User: The target is the PRC barrel domain of ribosome maturation factor RimM from Syntrophobacter fumaroxidans: EGEYYHYRLIGLDIVTLDGESLGVLRKIIETGGNDVYVAEREGREILIPAIEDVIREIDLERKRMVVDLPEGL

The starting design is a 92-residue minibinder: MNLKLSKRDVENIVREAMEFLKSGPAVFFSDKQKRKAMKILKELGEKGAEDADELLKKLEKIIKKYGLGPDNADILEAKAILLIEKVERERQ

Modelled complex:
């Protein structure tokens, strides 16, 4: 269901629900738990947990991933 | 291949992970979670490790000790993995 080949996800633009760009997905880290997506923007890394509550949409045609940042950040 | 780590490698990994927590890119950590993660990283540096597998296993155990949230635990473990990979790259 949320199983995408990782190579198809590398290069997606990662944006928030409000439309803010967090950068481009550069790397996916497999942990003992959920995967973590590494977005890069202007030399800064943002680490995003690959969980249903956070990853709201993956649009391979538009090369975009929409994420919901948790409140309290 | 399990990367051997010097004492200095571990110290650098811990320091850079702490800097990550202090920066704006740590967007998924509340102030409370940052304080827990800092304590976790301090203990990791004090215990040390001789290779990457040991470091990551110790990190996991210390995370469970302090009760870091699962999303924050995943992020901290991922950051440690990235920093270990950086050590490997810089040796070449």
């Amino acid at each position: 269901e949320g199983e995408y080949y990782h190579y198809r996800l590398i290069g997606l633009d990662i944006v928030t629900l409000d439309g803010e760009s967090l950068g481009v997905l550069r790397k996916i880290i497999e942990t003992g738990g959920n995967d973590v997506y590494v977005a890069e923007r202007e030399g800064r890394e943002i680490l995003i947990p690959a969980i249903e509550d956070v990853i709201r949409e993956i649009d391979l045609e538009r090369k975009r991933m929409v994420v919901d940042l948790p409140e309290g950040l | 291949m399990n990367l051997k780590l010097s004492k200095r490698d571990v110290e650098n990994i811990v320091r850079e992970a702490m800097e990550f927590l202090k920066s704006g890119p740590a967007v998924f950590f509340s102030d409370k979670q940052k304080r827990k993660a800092m304590k976790i990283l301090k203990e990791l540096g004090e215990k040390g490790a001789e290779d990457a597998d040991e470091l990551l296993k110790k990190l996991e155990k210390i995370i469970k000790k302090y009760g870091l949230g699962p999303d924050n635990a995943d992020i901290l473990e991922a950051k440690a993995i990235l920093l270990i990979e950086k050590v490997e790259r810089e040796r070449q």

Where does it sit on the target?

Model: It lies across strands bearing the target's hydrophobic Ile29, Val36, Leu47 and Pro49. Around them are the charged Lys27, Arg44 and Glu45, a polar loop containing Thr31 and Asn34, and a tail ending at Leu73. The binder meets this surface mainly with helix 4 and the loop after helix 1. The structures and effects on binding all come from a model's predictions, with no assay behind them. Each mutant is compared with the template, meaning the best design so far.

User: What does E85Y do, in the binder's helix 4?

Model: Predicted binding is far weaker. The binder's Glu85 forms a salt bridge with the target's Lys27, whereas the tyrosine mutant cannot be placed reliably on the target. The mutation both removes a charge and adds a bulky ring, and this mutant alone cannot separate the two.

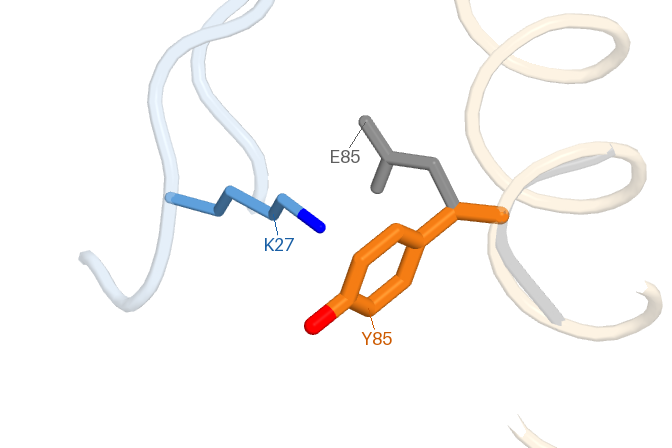
E85Y laid onto the template's pose near the target's Lys27, with the old side chain gray, the new one orange and target residues blue. Only one of the repeated predictions is pictured each time, with dashes for its possible hydrogen bonds; some don't hold up in repeat predictions, and the text doesn't count them.

User: And D74E, in the same helix?

Model: It comes out behind in the prediction. The binder's Asp74 hydrogen-bonds to the target's Thr31 and to both the side chain and backbone of Asn34, while resting against Gly33. Glutamate keeps the Asn34 contacts but loses Thr31 and Gly33. Since the charge is unchanged, the extra methylene probably spoils the fit to this loop.

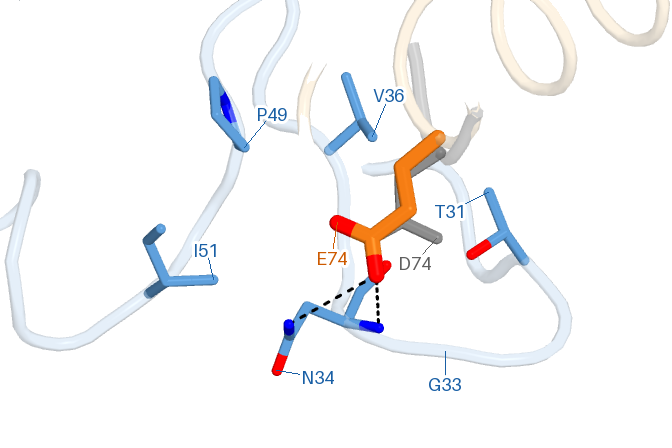
D74E beside the target's Thr31, Gly33 and Asn34.

User: How does F20V fare, in helix 1?

Model: The predicted effect is negative. The binder's Phe20 lies against the target's Leu47, while valine makes no lasting contact. Valine is still hydrophobic, but it appears too short to reach the leucine and help shield it from water.

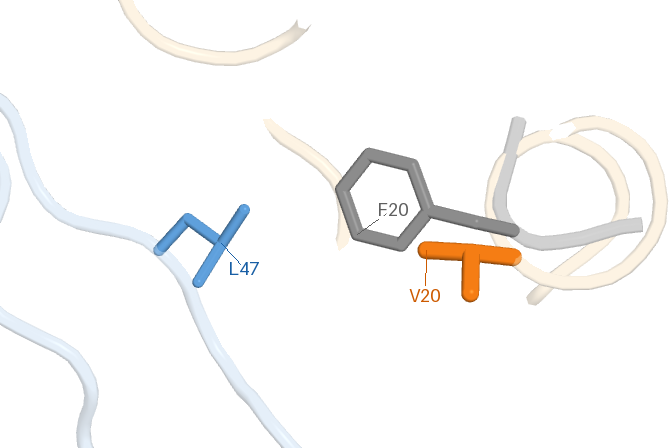
F20V with the target's Leu47.

User: What about L82F, in helix 4?

Model: Predicted binding is weaker. The binder's Leu82 nestles among the target's Lys27, Ile29 and Leu47. Phenylalanine keeps Ile29 but trades the other two for Glu45, suggesting that a flat, rigid ring cannot settle where the branched leucine does. The binder's Arg89 is no longer near the like-charged Lys27, but any relief from that is not enough.

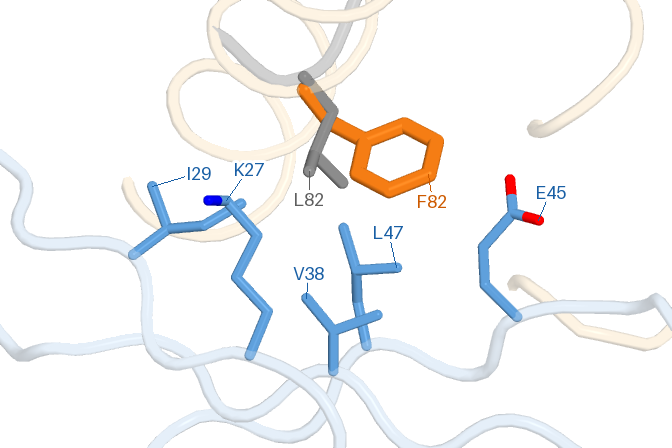
L82F among the target's Lys27, Ile29, Glu45 and Leu47.

User: What happens with E77I, also in helix 4?

Model: This mutant comes out ahead in the prediction. The binder's Glu77 only grazes the target's Thr31 and Gly32, whereas isoleucine sits against Thr31. Threonine has a methyl group as well as a hydroxyl, so a nonpolar neighbour plausibly suits it. E77I is carried forward in the new template.

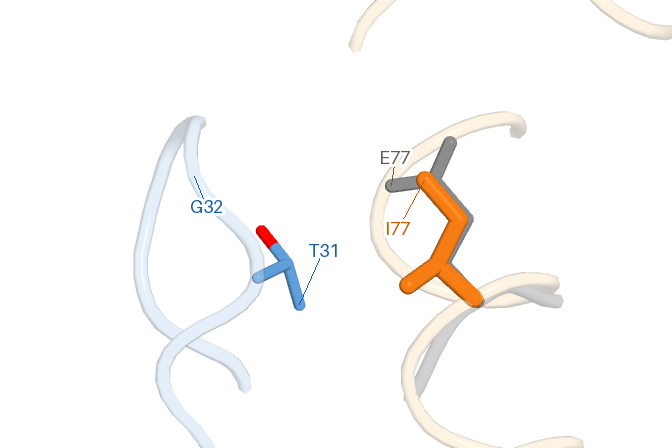
E77I next to the target's Thr31 and Gly32.

User: And P25K, in the loop after helix 1?

Model: Predicted binding is about the same, so the template keeps proline. The binder's Pro25 brushes the target's Glu45 and Ile46, while lysine lies against Arg44. Whatever that contact offers may be offset by bringing two positive side chains together.

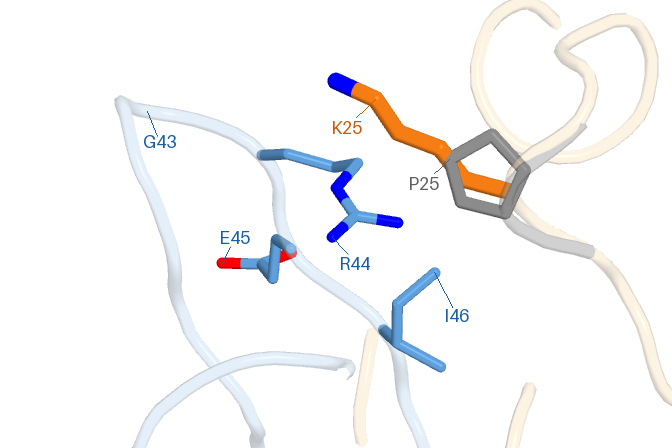
P25K alongside the target's Arg44, Glu45 and Ile46.

User: What does K34V do, in helix 2?

Model: The predicted effect is strongly negative. Neither lysine nor valine at binder position 34 holds a contact with the target, so local contacts do not explain it. Yet the binder shifts, and its Val27, Phe28 and Asp74 lose their packing against the target's Leu73, Ile48 and Asn34, respectively. Valine is a poorer helix former than lysine and might disturb the binder's own shape.

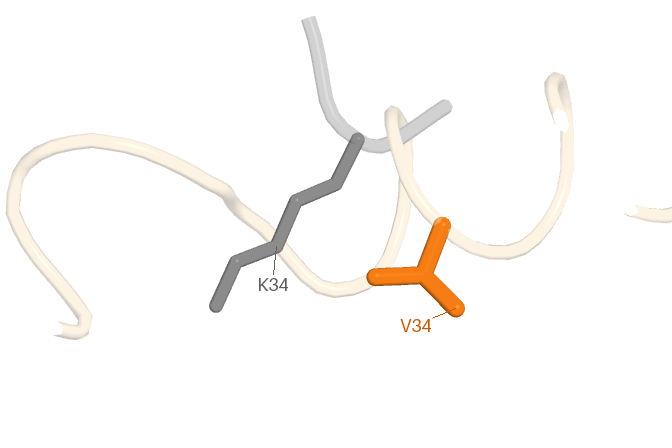
K34V with the old binder laid onto the new pose and no target residue close enough to draw.

User: How does E85Q compare?

Model: It comes out roughly level in the prediction, and the template stays. The binder's Glu85 pairs with the target's Lys27, while the similarly sized but neutral glutamine hardly reaches it. The salt bridge therefore seems dispensable, which points to bulk as the likelier trouble with tyrosine.

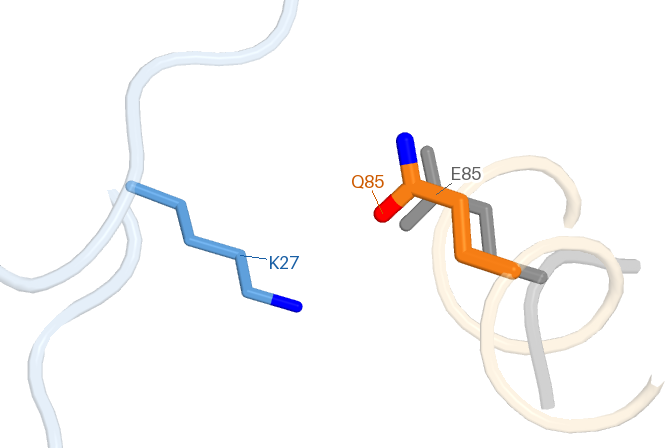
E85Q near the target's Lys27.

User: What about A26L in the loop together with A78V in helix 4?

Model: The pair falls far behind in the prediction. The binder's Ala26 has no stable target contact, and leucine only skims the target's Leu69. Valine at 78 keeps alanine's contacts with the target's Ile29 and Val36 and adds Leu47. Meanwhile, the binder's Phe28 loses the target's Ile48 and Val54, and its Val27 loses Leu73. Added bulk may displace the binder's loop, though neither mutation can be blamed individually.

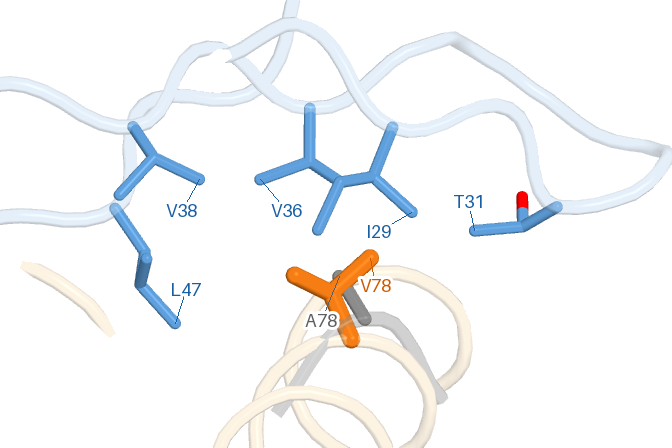
A78V facing the target's Ile29, Val36 and Leu47.

User: And I77V?

Model: The predicted effect is neutral, and isoleucine stays. Both side chains rest against the target's Thr31, so a smaller branched, nonpolar residue seems sufficient for this contact.

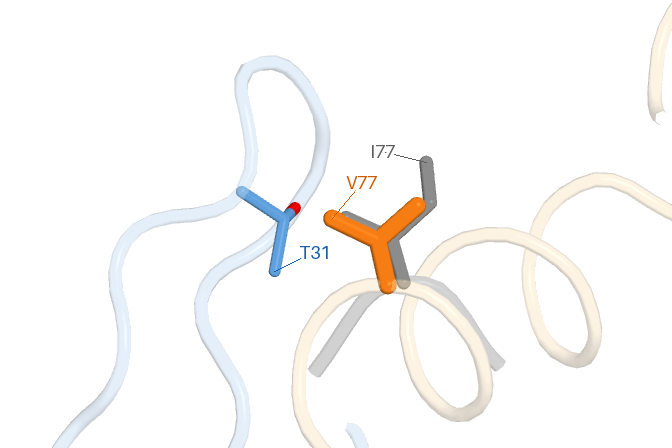
I77V beside the target's Thr31.

User: What does L82R do?

Model: Binding is predicted to be weaker. In this template, the binder's Leu82 touches the target's Lys27, Ile29, Val38 and Leu47. Arginine keeps the first three and gains a salt bridge to the target's Glu45, but it loses Leu47 and puts a positive charge near Lys27. The binder's Val27 also parts from the target's Leu73. Both arginine and phenylalanine give up Leu47, suggesting that this hydrophobic contact matters.

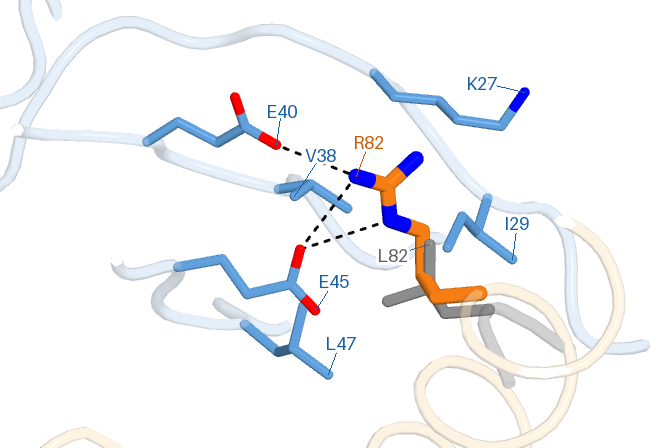
L82R among the target's Lys27, Ile29, Val38, Glu45 and Leu47.

User: How about E85W?

Model: It has a large negative effect in the prediction. The template's salt bridge from Glu85 to the target's Lys27 is gone, and the mutant's placement is too uncertain to read new contacts. With glutamine tolerated and both tyrosine and tryptophan costly, large aromatic rings appear unsuited to this position.

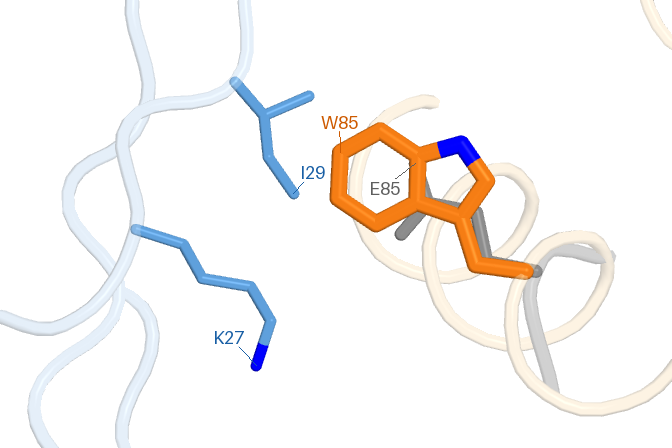
E85W with the target's Lys27 and Ile29.

User: What happens with P25D?

Model: Predicted binding is stronger. Where the binder's proline only brushes the target's Glu45 and Ile46, aspartate lies against Arg44, Glu45 and Ile46 and forms a salt bridge with Arg44. Lysine also reaches Arg44 but brings no gain, so the complementary charge is the likely advantage. Although the binder's Val27 loses touch with the target's Leu73, P25D joins E77I in the template.

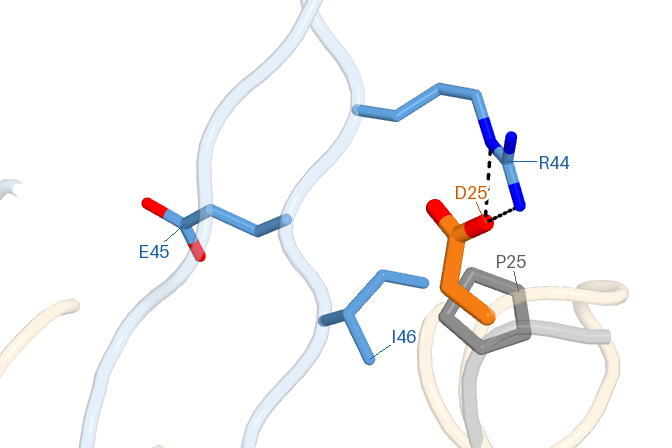
P25D alongside the target's Arg44, Glu45 and Ile46.

User: And F28V in the loop, combined with I75W in helix 4?

Model: Together they make predicted binding much weaker. The binder's Phe28 spans the target's Ile48, Pro49, Val54, Leu69 and Pro70, of which valine retains only Pro49. The binder's Ile75 covers the target's Leu47 and Pro49, while tryptophan meets only Leu47. Elsewhere, the binder's Asp74 gains a hydrogen bond to the target's Asn34 but loses Gly33, and its Asp25 loses packing with Glu45. Poorer hydrophobic coverage probably explains the result, but each mutation's share is unknown.

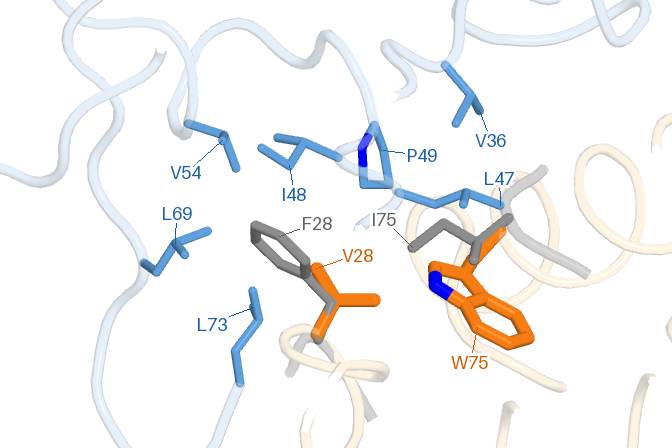
F28V and I75W with the target's Leu47, Ile48, Pro49, Val54 and Leu69.

User: What about F28I with A78H?

Model: This mutant comes out far behind in the prediction, with no dependable arrangement on the target. Isoleucine may be unable to fill the broad patch that the binder's Phe28 covers, and histidine may crowd the spot where its Ala78 meets the target's Ile29 and Val36. Either or both could be responsible.

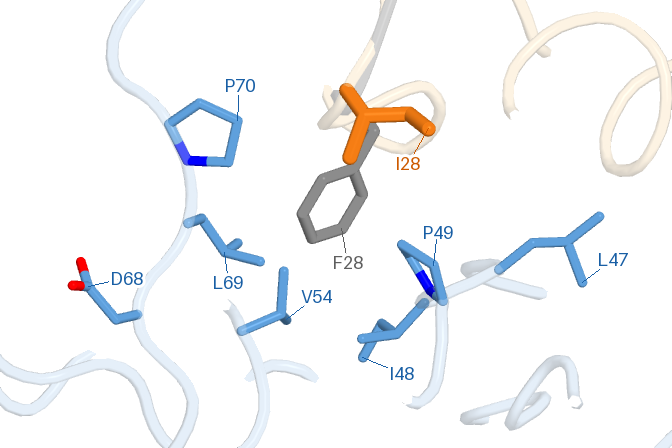
F28I with the target's Ile48, Pro49, Val54, Leu69 and Pro70.

User: How do E60K in helix 3 and D71G in helix 4 fare together?

Model: Their predicted effect is positive, and both enter the template. The binder's Glu60 scarcely meets the target's Thr31, whereas lysine can donate a hydrogen bond and forms one with that residue's backbone. The binder's Asp71 rests on the target's Pro49, while glycine instead makes a backbone-to-backbone hydrogen bond with Leu73, perhaps because having no side chain allows a closer approach. The binder also picks up contact from Phe20 to the target's Leu47 and a hydrogen bond from Asp74 to Asn34. The gain cannot be assigned to either mutation alone.

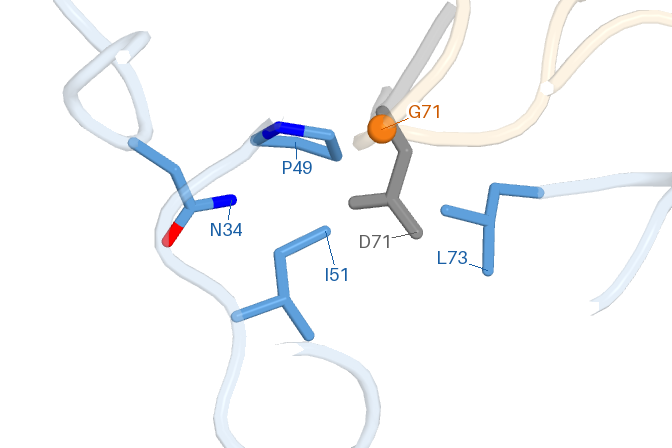
D71G near the target's Asn34, Pro49, Ile51 and Leu73.

User: And I81V, in helix 4?

Model: Predicted binding is essentially unchanged, so the template keeps Ile81. Both residues lean on the target's Ile29, and isoleucine's extra carbon seems to add little.

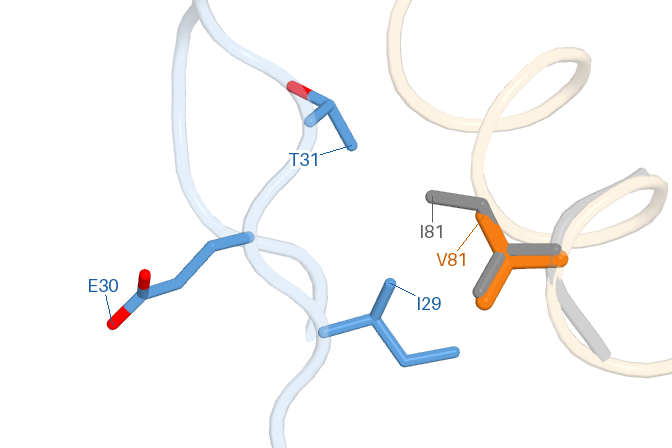
I81V beside the target's Ile29, Glu30 and Thr31.

User: Which design is best overall?

Model: The one carrying P25D, E60K, D71G and E77I, which comes out far ahead of the start in the prediction and has a confidently modelled interface. Its sequence is: MNLKLSKRDVENIVREAMEFLKSGDAVFFSDKQKRKAMKILKELGEKGAEDADELLKKLKKIIKKYGLGPGNADILIAKAILLIEKVERERQ

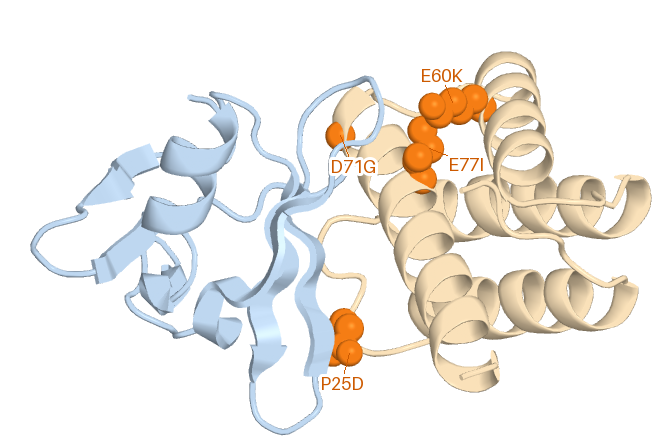
The whole final complex, with the target pale blue, the binder pale orange and the side chains that differ from the start as orange spheres.

User: What does this target want from a binder?

Model: The predictions favor closely fitted hydrophobic coverage of its strands. On the binder, that means Phe20 long enough to reach the target's Leu47, and Leu82 between Ile29 and Leu47. They also favor keeping the binder's aromatic Phe28, aliphatic Ile75 and small Ala78, though that evidence comes only from paired mutations. Isoleucine or valine serves at binder positions 77 and 81.

Around this core, they favor well-matched polar groups: the binder's short Asp74 at the target's Thr31 and Asn34, and its Asp25 opposite Arg44. The binder's Lys60 and Gly71 are favored as a pair, each hydrogen-bonding to the target's backbone. Binder position 85 accepts glutamate or glutamine.

The changes to avoid in the binder, by these predictions, are large aromatics at 85, phenylalanine or arginine at 82, a longer acid at 74, and valine at 20 or at 34, even though position 34 makes no steady contact with the target.